The target is a LexA family protein from Streptomyces.

Target sequence: MADIAFPLDLIEAQRDWNRARAALARRPVATPELLNRLRTLTARVTVHSFWETEDGRSPTARDDLRRRVREMQQAEERLTDRQQRILAWIRCWVAEHGEAPTLRQIGHAVGLSSTASVRYQINKLEEVGLIDRRSHGRGIALRW

Starting binder sequence: MEEDSEEEKEERKVRLVLEFLDFLDEFGDRIYSSASSTHTHTNPTTRHTIKKLEKIFFRFIEQ

Computed backbone of the complex, before any changes:
Amino acid sequence: MADIAFPLDLIEAQRDWNRARAALARRPVATPELLNRLRTLTARVTVHSFWETEDGRSPTARDDLRRRVREMQQAEERLTDRQQRILAWIRCWVAEHGEAPTLRQIGHAVGLSSTASVRYQINKLEEVGLIDRRSHGRGIALRW
Amino acid sequence: MEEDSEEEKEERKVRLVLEFLDFLDEFGDRIYSSASSTHTHTNPTTRHTIKKLEKIFFRFIEQ
């Protein structure tokens, strides 16, 4: 039904943890640097204060986080280069301003002169589940 | 029964690390699921326990 809204820093920590674990599995060399990174990332995910919130205490919240980050990463791999730039820019904007950008702001940032072109790209990101359109025509919410 | 090569020792270390990471991941689920009582403060004690387990394990592996 309603998706849990995970804090951005928790999403990033889980994503980075996934990457570090995959790197170790792929090249099995446990350097001190990689071990320290895994230690740090594990702590960020496991002892995050979100898990003490009502949403974080849900019995499925840990599995939901892992699944959503994996799905996000898989969807990102299928995006065109332009779509990836748009998504990255939106994420930076939301992290910096705490609110969604407008379609015109997105277009100016990525060099699309037509709001129709921007809307097309945003619809594609929404179709793959990486963003969500909410509220009266101005709202773009990060899905993850 | 020669000494394991450096590569074989490294492969065992990596496997132990991967298994421990998977254990902590699964262990976190069990702790939070079991302690779903609203009055249990999972909280300082659970986080502290997880931090200690992680620290002990990584010290052991680095030896």

All structures and binding effects described here are model predictions, and experiments might show something different.

The first variant combines E to Q at position 10 with N to F at position 43, and predicted affinity is essentially unchanged. In the binder's first helix, Q10 keeps the glutamate's hydrogen bond to the backbone of target A30 but loses its contact with V29. Loop residue 43 only grazes target E52 in either form. The starting design remains the incumbent, the best design so far.

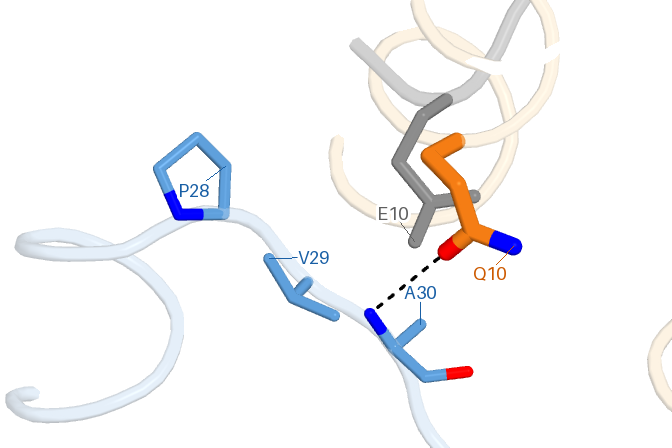
E to Q at position 10, with the old side chain in gray, the new one in orange and target P28, V29 and A30 in blue. The close-ups each come from a single predicted structure, whose polar contacts are dashed; the discussion ignores those that don't recur across predictions.

Pairing L to Q at position 21 with D to E at position 29 has a negative predicted effect. In the incumbent, L21 rests against target W17 and L38, while D29 forms a salt bridge with target R66. The variant cannot be placed reliably, so its contacts are unknown. A polar amide plausibly suits that hydrophobic patch poorly, although the two mutations cannot be separated.

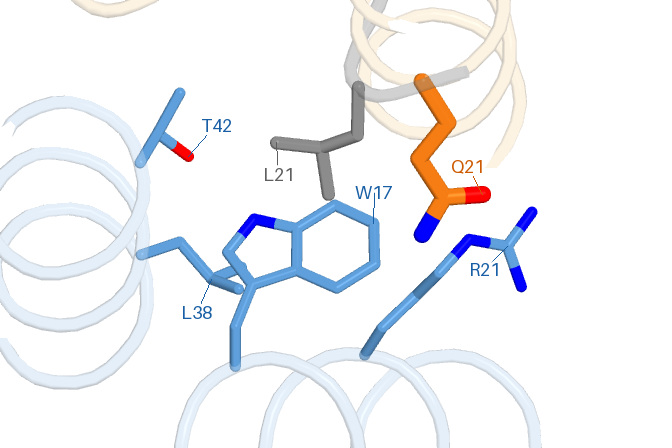
L to Q at position 21, with the variant laid onto the earlier pose beside target W17, R21, L38 and T42.

With E to I at position 54, predicted affinity increases greatly. This residue in the second helix exchanges a contact with target R39 for contacts with T42 and A43, and binder L21 now also reaches target R21 and T42. The methyl groups of threonine and alanine probably favor a branched hydrocarbon over a carboxylate, which is costly to strip of water. This variant becomes the incumbent.

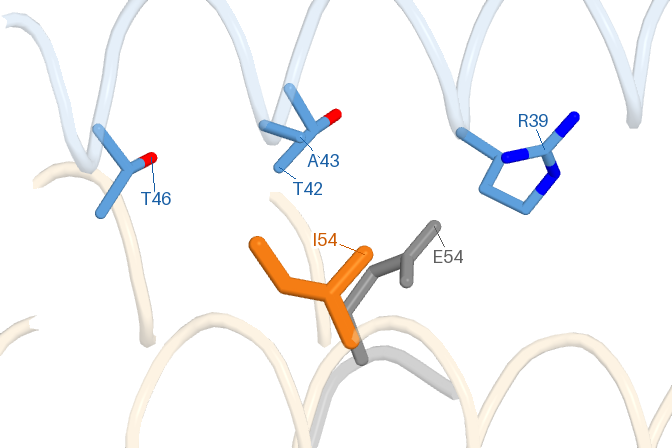
E to I at position 54, with target R39, T42, A43 and T46.

On its own, N to F at position 43 leaves predicted affinity about level. The asparagine has no stable partner, whereas the phenylalanine lies against target R57. An added contact from this loop evidently need not bring a benefit, and the mutation is not kept.

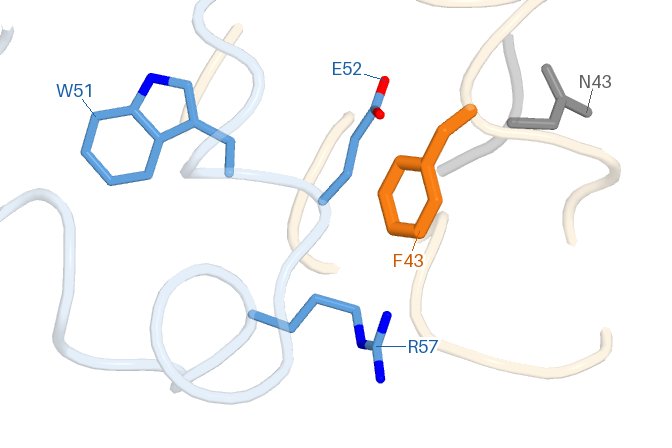
N to F at position 43, with target W51, E52 and R57.

The predicted effect of S to P at position 36 is neutral. Neither loop residue engages the target consistently. Elsewhere, binder Y32 recovers a hydrogen bond to the backbone of target T46, seen in the starting design, but the incumbent stands.

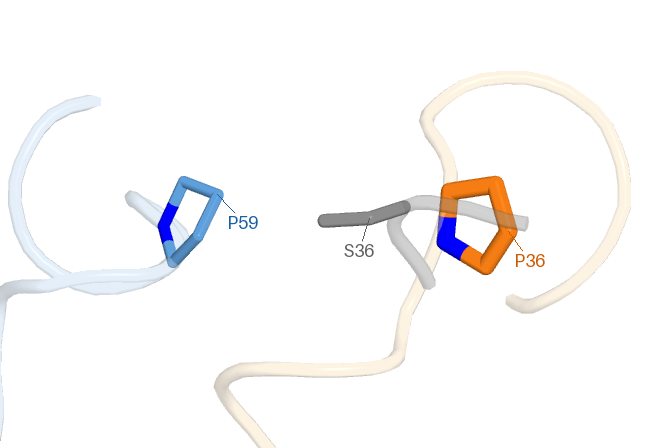
S to P at position 36, with target P59.

When N to F at position 43 accompanies I to V at position 61, predicted affinity hardly moves. F43 now leans on target E52, and valine, one carbon smaller than isoleucine, preserves the contact with target L35. Neither mutation is adopted from this variant.

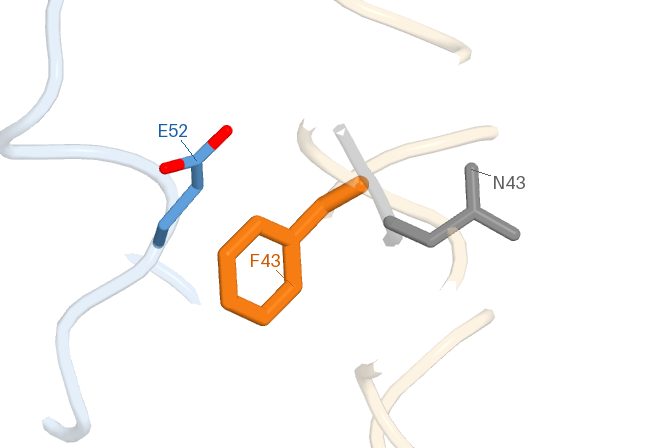
N to F at position 43, with target E52.

Mutating S to R at position 33 makes no appreciable difference to predicted affinity. The serine has no lasting contact, and the much longer arginine only brushes target P59, which offers no complementary charge. The hydrogen bond from binder Y32 to target T46 appears again, without displacing the incumbent.

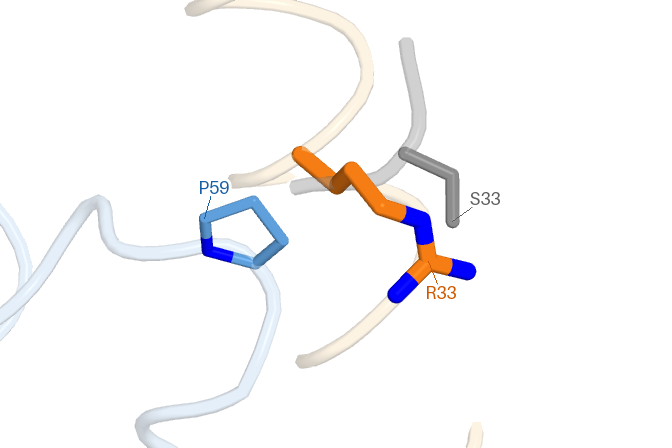
S to R at position 33, with target P59.

For F to Y at position 58, the predicted effect is strongly negative. Both rings sit against target L35, L38 and R39, so the contacts alone do not explain the loss. One inference is that the added hydroxyl enters a largely nonpolar site, where it gives up water without finding a hydrogen-bond partner. F58 is retained.

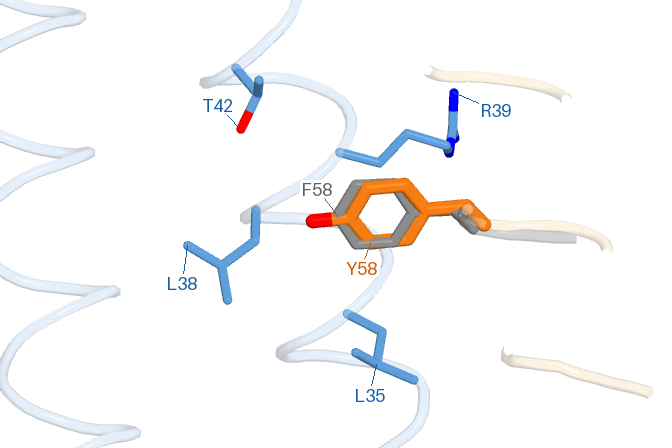
F to Y at position 58, with target L35, L38, R39 and T42.

Predicted affinity holds steady with R to A at position 59. Although adjacent to binder F58, neither side chain has a persistent contact with the target, which probably explains why removing a large charged group matters so little. The incumbent is unchanged.

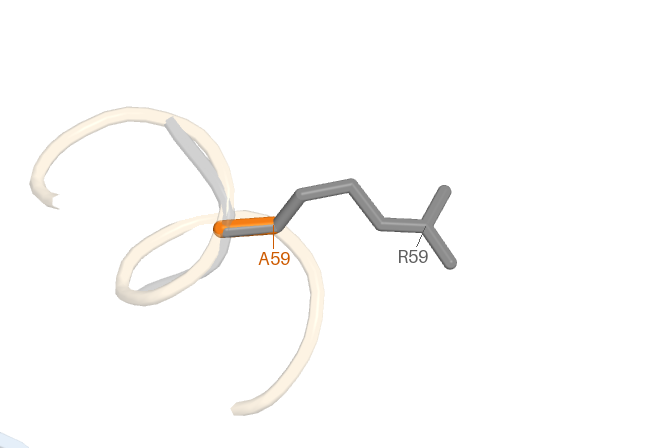
R to A at position 59, with no target residue close enough to be drawn.

The next variant carries E to R at position 10 and L to T at position 18, and predicted affinity decreases sharply. R10 still meets target V29 but loses the hydrogen bond to the A30 backbone. Where L18 covers target R21, L24 and A25, the shorter, more polar threonine scarcely reaches R21, and binder L21 also loses target L38. Thinner hydrophobic packing is a likely cause, but either mutation could contribute, and both are discarded.

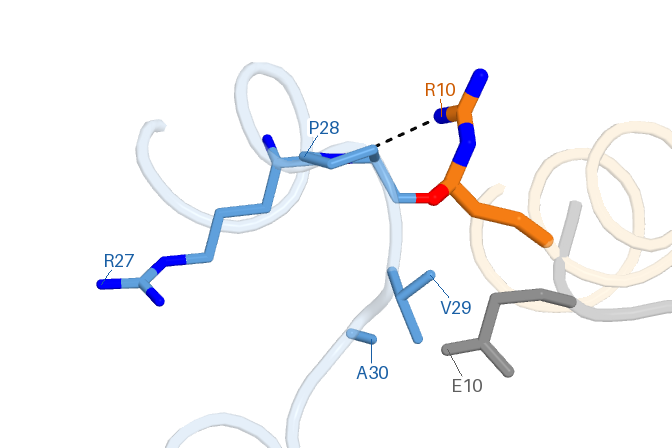
E to R at position 10, with target R27, P28, V29 and A30.

Together, R to F at position 47 and F to Y at position 58 have a large negative predicted effect. F47 trades the arginine's salt bridge with target E52 for packing across V47, H48, W51 and E52. Y58 keeps target L35 and R39 but loses L38. Because the tyrosine is very damaging alone, it could account for this result, which says little about F47.

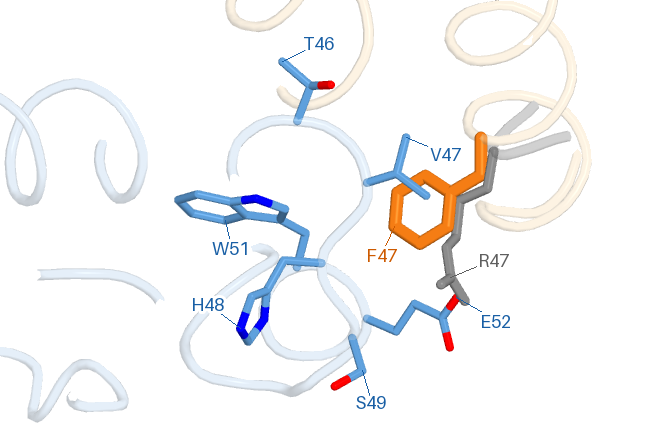
R to F at position 47, with target T46, V47, H48, S49, W51 and E52.

The single mutation R to A at position 47 leaves predicted affinity much as it was. The salt bridge with target E52 disappears, and alanine settles against target V47. The ion pair therefore seems dispensable, perhaps because water competes for both charges. The incumbent keeps its arginine.

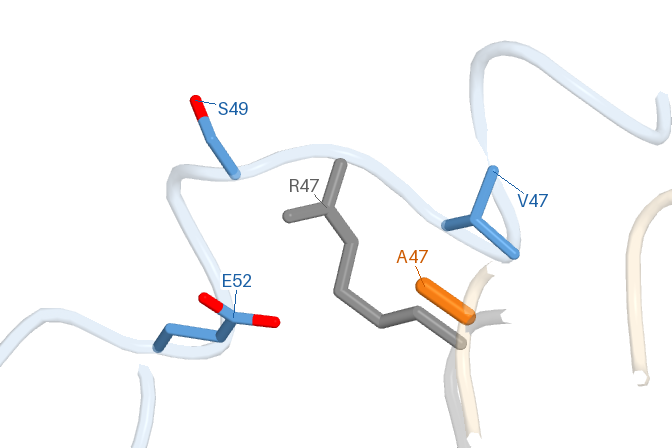
R to A at position 47, with target V47, S49 and E52.

With G to A at position 28 and I to V at position 61, predicted affinity increases. Residue 28 only skims target R62 before and after, while V61 has less contact with target L35 than isoleucine does. Binder D29 gains a salt bridge to target R62, and binder Y32 regains its bond to target T46. Meanwhile, binder L21 loses target T42, and binder D25 loses its bridge to target R66.

Alanine may stabilize the first helix, since it favors helical structure more than glycine does. That would fit the neutral result of the earlier variant containing V61, but A28 is never tested alone. Both mutations pass into the new incumbent.

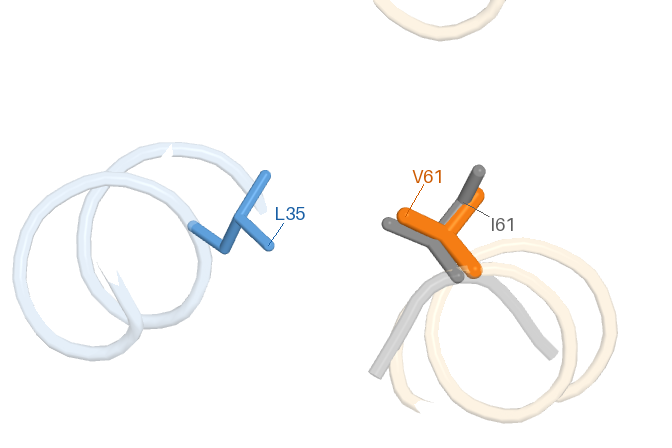
I to V at position 61, with target L35.

Combining L to T at position 21 with L to M at position 24 decreases predicted affinity. T21 stays against target W17 and R21 and adds a hydrogen bond to the latter, but no longer reaches L38. M24 meets target T42 more fully than the leucine does, and binder D25 recovers its bridge to target R66. These gains may fail to repay the lost hydrophobic contact, though neither mutation is isolated. The incumbent stays.

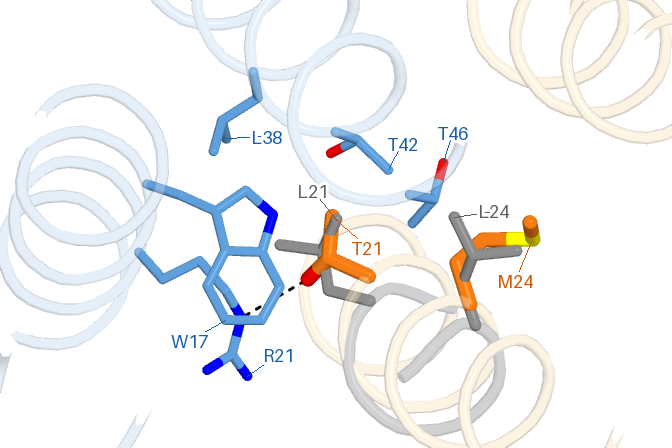
L to T at position 21 and L to M at position 24, with target W17, R21, L38, T42 and T46.

A variant with L to A at position 21 and V to M at position 61 shows a steep decrease in predicted affinity. Of the leucine's target partners, alanine retains W17 and loses R21 and L38, while residue 61 remains at the fringe of target L35. An underfilled site at position 21 is a reasonable inference, although a cost from methionine cannot be excluded.

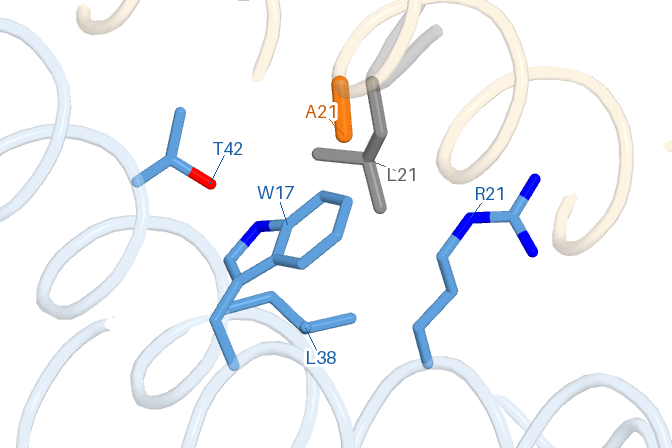
L to A at position 21, with target W17, R21, L38 and T42.

For V to L at position 14 together with D to L at position 22, the predicted effect is strongly negative. V14 nestles among target L24, P28, V29 and A30, whereas leucine touches only L24. Position 22 loses its salt bridge with target R21 and finds no replacement. Binder K13, V17 and L18 also part from target A30, L35 and A25, respectively. The larger L14 may wedge the helix away, but the missing charge could matter as much.

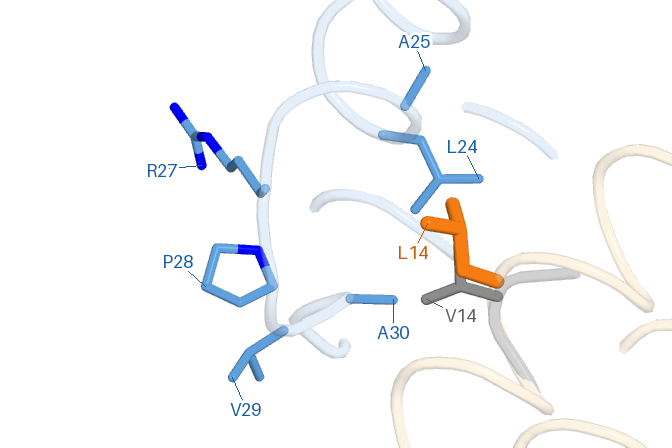
V to L at position 14, with target L24, A25, R27, P28, V29 and A30.

Changing S to E at position 34 has a negligible predicted effect. Neither loop residue holds a contact with the target, so the new charge has no evident partner, and the serine stays.

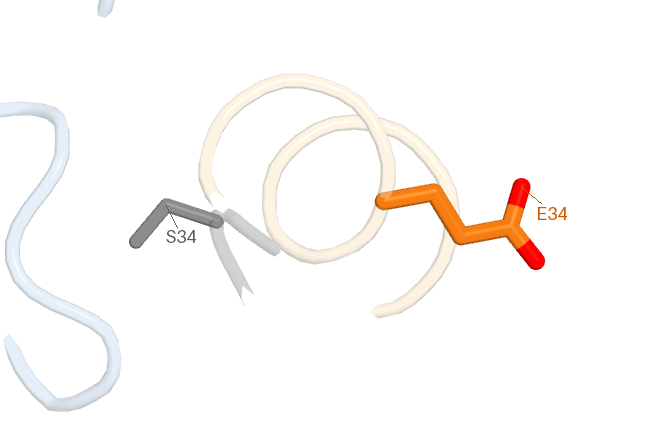
S to E at position 34, with the old binder laid onto the new pose and no target residue close enough to be drawn.

The best design overall carries G to A at position 28, E to I at position 54 and I to V at position 61. Its predicted affinity is far higher than that of the starting design, and its interface is modelled with confidence.

Final binder sequence: MEEDSEEEKEERKVRLVLEFLDFLDEFADRIYSSASSTHTHTNPTTRHTIKKLIKIFFRFVEQ

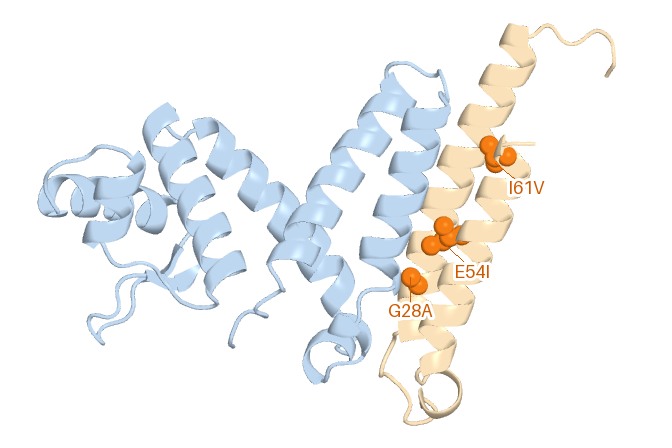
The whole final complex, with the target in pale blue, the binder in pale orange and side chains that differ from the start as orange spheres.

Against this target, the predictions favor a closely fitted hydrophobic face spanning both binder helices. On the second, the clearest evidence supports a branched nonpolar residue, I54, against target T42 and A43, and the plain aromatic ring of F58 against target L35, L38 and R39. On the first, compact V14 fits the target loop from P28 to A30, V17 and L18 cover target L24, and L21 spans target W17 and L38.

Around this face, the favored design sets acidic D22, D25 and D29 against target R21, R62 and R66, while binder E10 and Y32 form hydrogen bonds to the target backbone. A28 and V61 are favored as a pair. The mutations tried at binder loop positions 33, 34, 36 and 43 offer no predicted gain, and the arginines at 47 and 59 appear replaceable by alanine.

The predictions argue directly against tyrosine at binder position 58. With less certainty, because the mutations come in pairs, they also discourage smaller or polar residues at 18 and 21, extra bulk at 14, charge reversal at 10 and loss of the acid at 22.